User: A phenylalanine on one strand of the target, a bacterial DUF1491 family protein, meets both the framework and CDR3 of this nanobody.

Target: MRVTTDFWVSALLRRVFSAGGFAAIVKRGATEAGAVFVMSRNRLGETALYGPAPQTSYDSARPDERHFSPLNVGEDTAALEARLEKEKRFDPDIWVVEIEAGQTPVEELISIAKL

Starting nanobody: EVQLVESGGRLVRTGGSLRLSCAASGFTFSSSYMGWFRQAPGKEREVVAAIGPSGDYIWHADFVKGRFTISRDNAKNTVYLQMNSLKPEDTAVYYCAAGRVFEMVPSGFYWGQGTQVTVSS

Predicted starting complex, target first:
């Protein structure tokens, strides 16, 4: 049985908290299989938005692992929020999680696909 | 303007109990994740507990499980931390935090000023 998106998001929140950061579910999506978007802020105040990486970056031996790609929306919080509103209209089943990193950077908390 | 005001911190004996409160204003409290963090002198800040907007999403750090309980009262815009079986290593400044405040610019996470908890041996 595959890990549900709800379970995966819960595990992410635990990882963030254990690493001294803070996380919140901004929008809940489909419990079983919703796509996950991550908005992050690091200790320097820099923001980033991450969406699901292309399917071809997935390892078939690890079907529950989620990989993320940075979305090039600039550093303006308003631009990040506008992009998320667009994604929500396209697919109302997406999850949105916001992370404020502690001493552990977000790049160590989620798997970011290499170029 | 977002305000988070912690209260209830004081000196207690080992094995004692204490309840912290965090009164929130300036945002839609019932839509926010809330959390308690602590920081002891010379240590990094660490998460103690977190609670989702409707109270259905509750997390406690392993080092406080069975001893601390986070809760919230959305009618009073208040989050609580019930602290039982207190140990000297629980001595810290405890901070309330609020996540994803839609009504504020800039959006993000907000932190209170903290309340001191001291547990004597």
């Amino acid at each position: 049985m595959r890990v549900t998106t709800d379970f995966w998001v819960s595990a992410l929140l635990r990882r963030v908290f254990s690493a001294g950061g803070f996380a919140a579910i901004v929008k809940r999506g489909a419990t079983e299989a919703g796509a996950v978007f991550v908005m992050s802020r690091n200790r320097l105040g820099e923001t980033a938005l991450y969406g699901p990486a292309p399917q071809t970056s997935y390892d078939s031996a690890r079907p529950d692992e989620r990989h993320f790609s940075p979305l090039n929306v600039g550093e303006d919080t308003a631009a990040l929020e506008a992009r998320l509103e667009k994604e929500k209209r396209f697919d109302p089943d997406i999850w949105v999680v916001e992370i404020e990193a502690g001493q552990t950077p977000v790049e160590e908390l989620i798997s970011i696909a290499k170029l | 303007e977002v305000q988070l005001v912690e209260s209830g911190g004081r000196l207690v004996r080992t094995g004692g109990s204490l309840r912290l409160s965090c009164a929130a204003s300036g945002f839609t409290f019932s839509s926010s994740y809330m959390g308690w963090f602590r920081q002891a002198p010379g240590k990094e800040r660490e998460v103690v507990a977190a609670i989702g907007p409707s109270g259905d999403y509750i997390w406690h750090a392993d080092f406080v499980k069975g001893r601390f309980t986070i809760s919230r009262d959305n009618a009073k815009n208040t989050v609580y931390l019930q602290m039982n079986s207190l140990k000297p290593e629980d001595t810290a400044v405890y901070y309330c935090a609020a996540g994803r405040v839609f009504e504020m610019v800039p959006s993000g996470f907000y932190w209170g000023q903290g309340t001191q908890v001291t547990v004597s041996s």

How do they fit together?

Model: That residue, target F22, touches binder F37 and F109. CDR1 and CDR2 reach target L13 and F17 on a helix, while binder R100 forms salt bridges with target E81 and E98. Numbering runs sequentially along each chain, without an antibody scheme. All structures and binding effects here are inferred by computation, not observed. Each mutant is compared with the baseline, the best design so far.

User: How would you describe the impact of F102Y with G108Y on binding?

Model: Strongly negative, the predictions say. In CDR3, F102 rests on target V26 and G108 grazes target R41 and E98. The mutant has no reliable pose, so contacts cannot explain the loss.

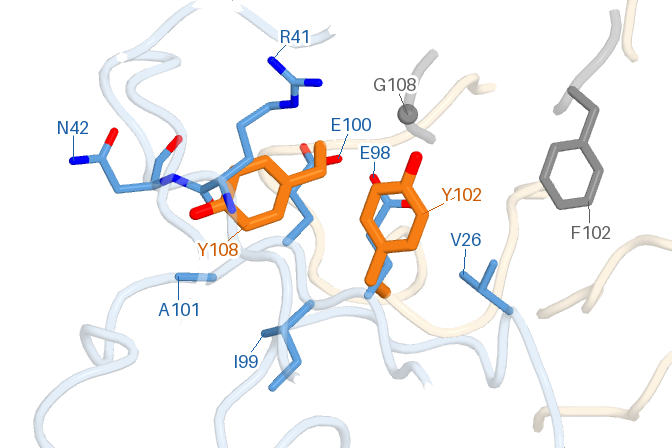
F102Y and G108Y near target V26, R41 and E98, with old side chains gray, new ones orange and target residues blue. Each close-up shows one of several predicted models, with close polar atoms joined by dashes; the text counts only contacts that most of the models share.

User: After G99I and F109Y, does the binder attach better?

Model: No, it is predicted to attach less well. In CDR3, G99 skims target F22 and A24, while F109 lies against target F22, A23 and E98 through E100. Both swaps add bulk, but their placement is uncertain.

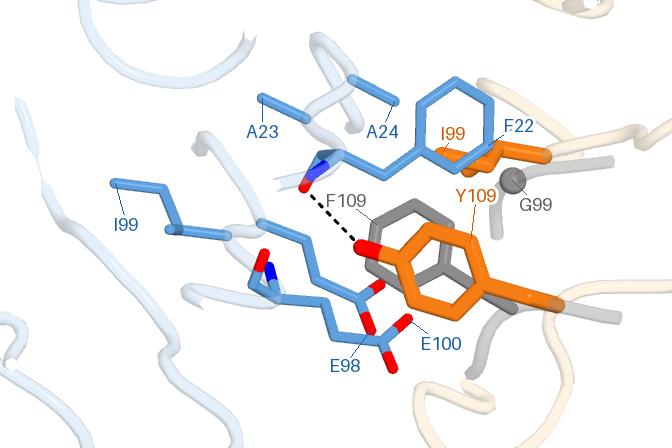
G99I and F109Y near target F22, A24 and E98.

User: If we make Y57R and F102L, do we lose affinity?

Model: Yes, predicted affinity falls sharply. Two rings go: Y57 in CDR2, which touches target L13, and F102, which touches target V26. No dependable pose emerges, and neither swap can be singled out.

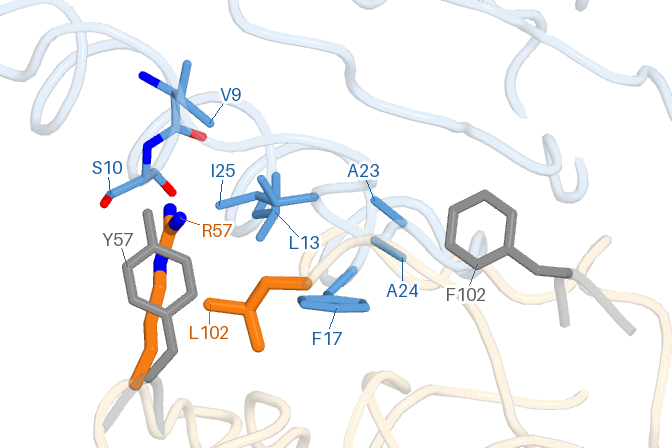
Y57R and F102L, with target L13, F17 and I25.

User: Would Y33W with Y57F be considered affinity-maturing?

Model: Yes, computed affinity matures greatly, and this becomes the baseline. W33 in CDR1 keeps the tyrosine's contacts with target L13, A24 and I25. F57 extends from target L13 to S10, R14 and F17, and binder I58 gains a backbone hydrogen bond to target R14. Shedding the hydroxyl may let the ring settle against the helix, though either swap could supply the gain.

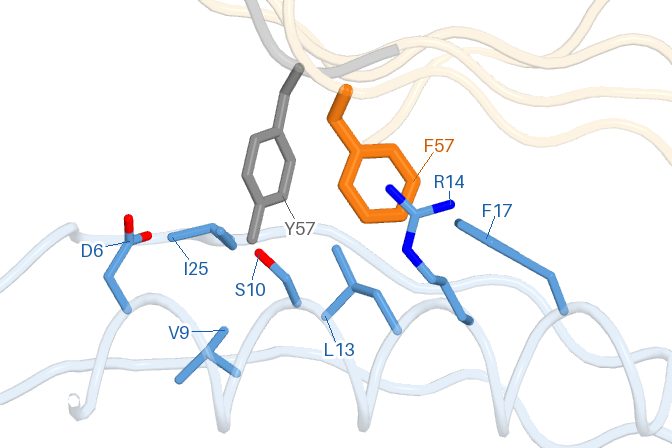
Y57F beside target S10, L13, R14 and F17.

User: What impact do W33T and F57R have?

Model: Very negative, most likely. Both rings covering target L13 give way to polar side chains, plausibly sacrificing hydrophobic packing, and the mutant cannot be placed with confidence.

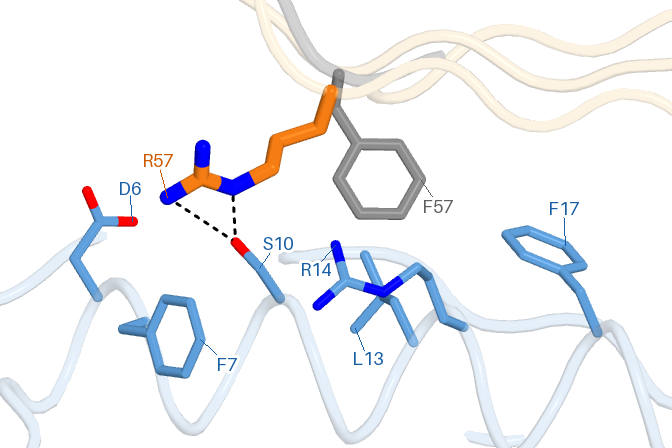
F57R near target S10, L13, R14 and F17.

User: Does the binder attach better with F57R alone?

Model: No, it is expected to attach far less well, even with W33 intact. The pose is unresolved, but arginine may suit target L13 and F17 poorly and be repelled by target R14.

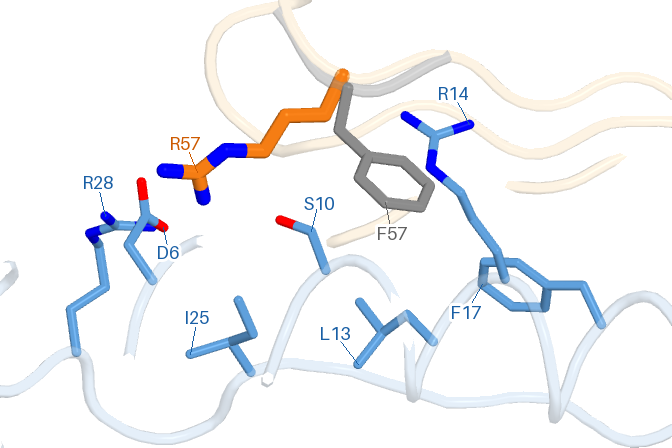
F57R with target L13, R14, F17 and R28.

User: Do we lose affinity with F102I and G108P?

Model: Yes, modelled affinity falls steeply, with no trustworthy pose. F102 lies on target V26, and G108 brushes target E98. Proline could distort the loop, but its effect is not isolated.

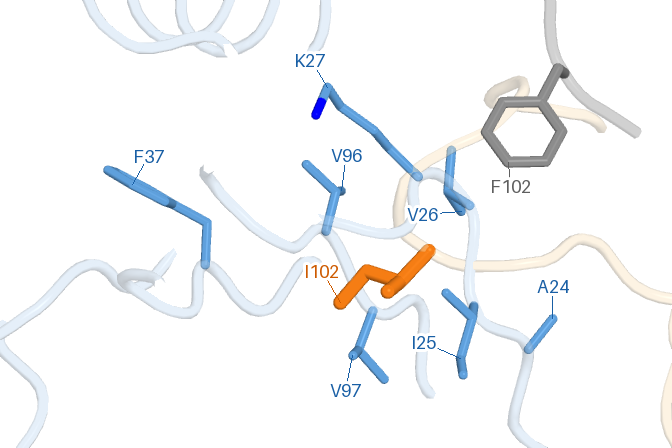
F102I near target I25, V26 and K27.

User: Would F102G count as affinity-maturing?

Model: Yes, it raises predicted affinity and joins the baseline. Position 102 gives up target V26 and has no steady partner, while binder P106 gains packing against target M39. Glycine's flexibility may let CDR3 settle more comfortably.

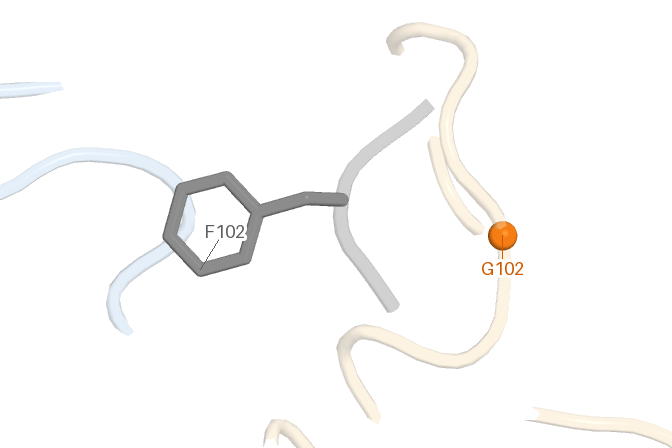
F102G, with no target residue near enough to draw.

User: How do F57Y and V105D affect binding?

Model: Very negatively, by prediction. A hydroxyl returns beside the target helix, and a charge replaces the CDR3 valine touching target M39 and L84. Either could hurt, and the new contacts are unknown.

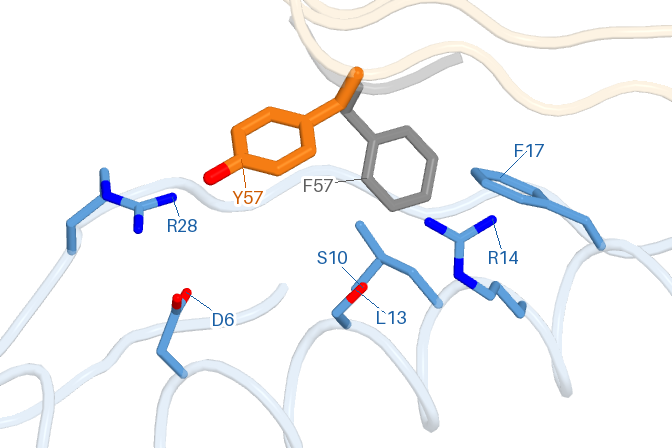
F57Y near target S10, L13, R14 and F17.

User: After W33Y and G108P, is attachment better?

Model: No, it is computed to be far weaker, with no clear pose. Tyrosine offers target L13, A24 and I25 a smaller ring. In this baseline, G108 makes a backbone hydrogen bond to target E98, which proline might disrupt, but the two effects cannot be separated.

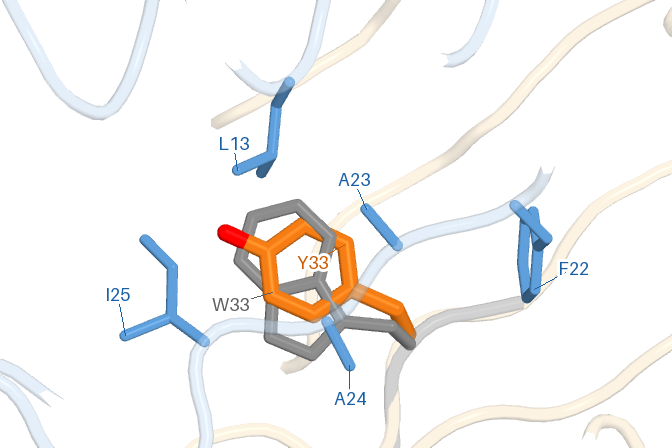
W33Y beside target L13, A24 and I25.

User: If we make F109Y by itself, do we lose affinity?

Model: Yes, predicted affinity falls. The pose changes: the ring keeps target F22 but leaves A23, A24 and E98 through E100, instead touching target G20 and hydrogen-bonding to the G21 backbone. The original niche may not accommodate a hydroxyl.

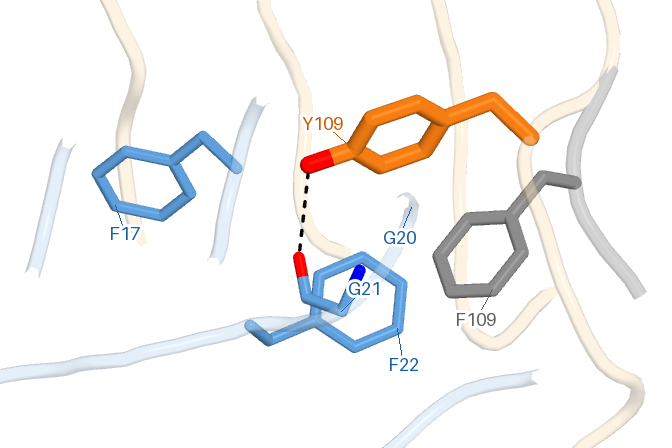
F109Y with target G20, G21 and F22.

User: Is G108Q an affinity-maturing swap?

Model: No, it severely erodes modelled affinity. The backbone hydrogen bond to target E98 gives way to glancing contact with target R41 and E98, and binder A97 loses target F22. The loop probably needs glycine's small size or backbone freedom here.

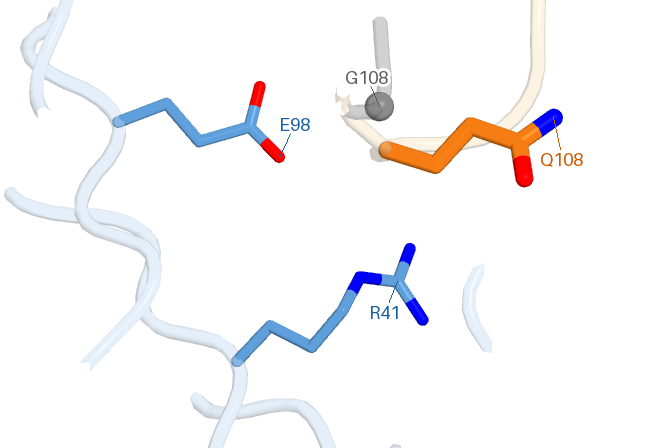
G108Q near target R41 and E98.

User: How would you describe the impact of W59I?

Model: Strongly negative, most likely. W59 in CDR2 spans target R14, F17 and S18. Isoleucine presumably cannot cover so much helix, although its own placement is uncertain.

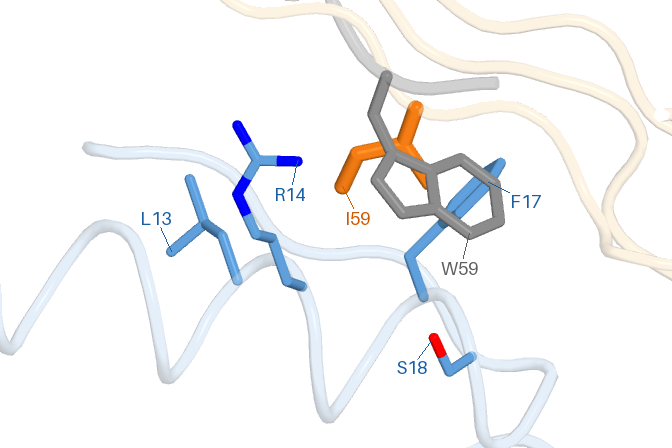
W59I beside target R14, F17 and S18.

User: Does V105D alone make the binder attach better?

Model: No, it is predicted to attach much less well, even with F57 retained. No convincing pose appears, but burying a carboxylate against nonpolar target M39 and L84, where valine sits, would probably be costly.

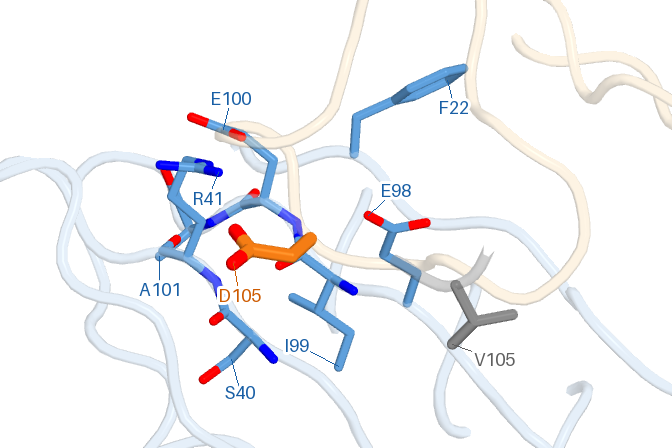
V105D, with target F22, R41 and E98.

User: Does S107D cost us affinity?

Model: Yes, computed affinity drops heavily. S107 in CDR3 hydrogen-bonds to target E98 through both backbone and side chain, whereas aspartate merely grazes target G20. Binder W59, A97 and R100 also lose their respective links to target S18, F22 and the V26 backbone. Repulsion from target E98 is a plausible cause.

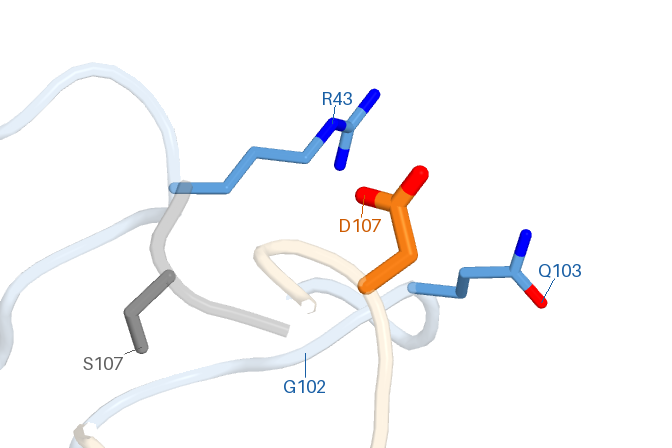
S107D, with target R43, G102 and Q103.

User: Would W33V with G35M mature affinity?

Model: No, predicted affinity erodes badly. In CDR1, V33 keeps target A24 and I25 but loses L13, while M35 presses on target F17 and F22, where glycine only skims F22. Binder V47 shifts from target G20 to F22, binder A97 loses target F22, and binder F109 loses target E98. Lost coverage, crowding or both may be responsible.

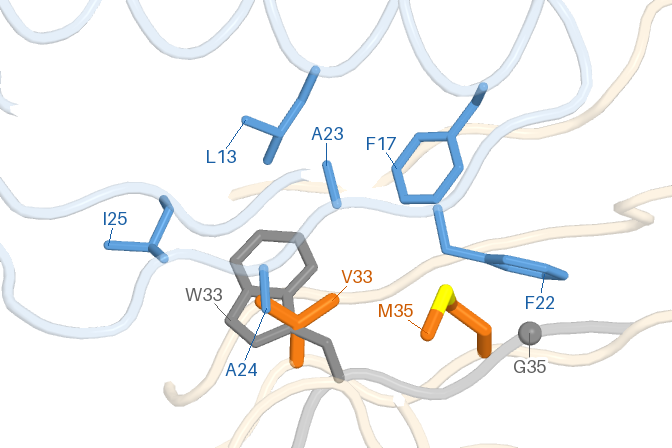
W33V and G35M among target L13, F17, F22 and A24.

User: What is the impact of F57N?

Model: Very negative, as modelled. The pose shifts, and asparagine touches target A24 instead of S10, L13, R14 and F17. Like the arginine result, this suggests the helix prefers a nonpolar ring.

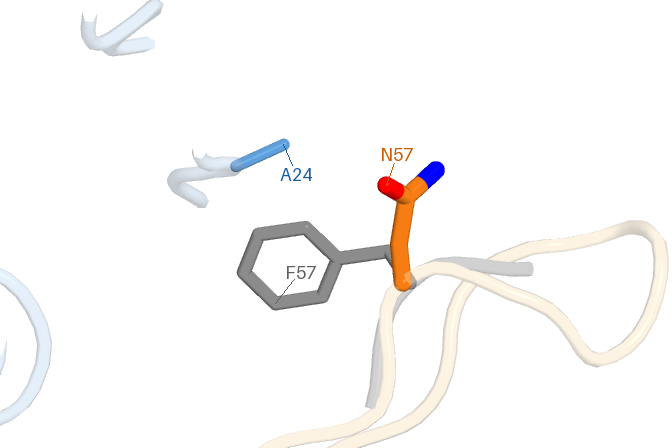
F57N beside target A24.

User: After M104Y and V105Y, does the binder attach better?

Model: No, it is expected to attach about as before, so the baseline stays. In CDR3, position 104 loosens its contact with target E81, while position 105 trades target M39 and L84 for packing and a backbone hydrogen bond with E81. These changes may offset each other.

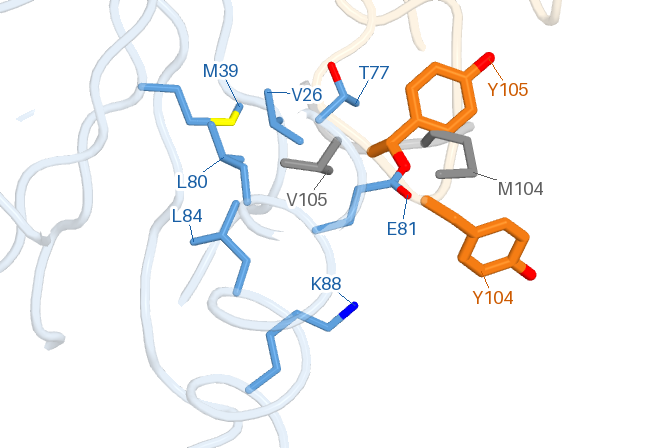
M104Y and V105Y near target M39, E81 and L84.

User: Which design is best overall?

Model: The one carrying Y33W, Y57F and F102G. It has a confidently modelled interface and is predicted to bind far better than the start.

Its sequence: EVQLVESGGRLVRTGGSLRLSCAASGFTFSSSWMGWFRQAPGKEREVVAAIGPSGDFIWHADFVKGRFTISRDNAKNTVYLQMNSLKPEDTAVYYCAAGRVGEMVPSGFYWGQGTQVTVSS

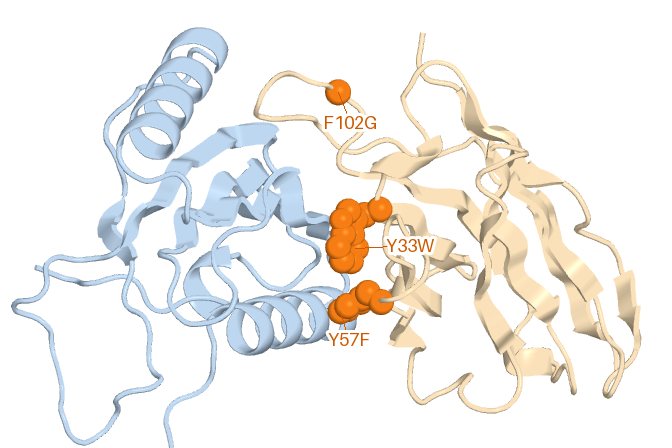
The whole final complex, target pale blue and binder pale orange, with side chains that differ from the start as orange spheres.

User: What does this target want from a binder?

Model: The predictions favor broad aromatic cover of its helix and neighboring strand: binder W33 on target L13, A24 and I25, and binder F57 and W59 around target R14 and F17. They also favor phenylalanine at binder 109, joining binder F37 and A97 around target F22.

In CDR3, they favor small S107 and G108 for hydrogen bonds to target E98, flexible glycine at 102, and an uncharged residue at 105, such as valine against target M39 and L84. Binder R100 adds a hydrogen bond to the target V26 backbone, and framework E44 a salt bridge to target R43, though neither is tested by a swap.

They disfavor arginine or asparagine at binder 57, shrinking 59 to isoleucine, acids at 105 or 107, larger residues at 108, and a hydroxyl on the ring at 109.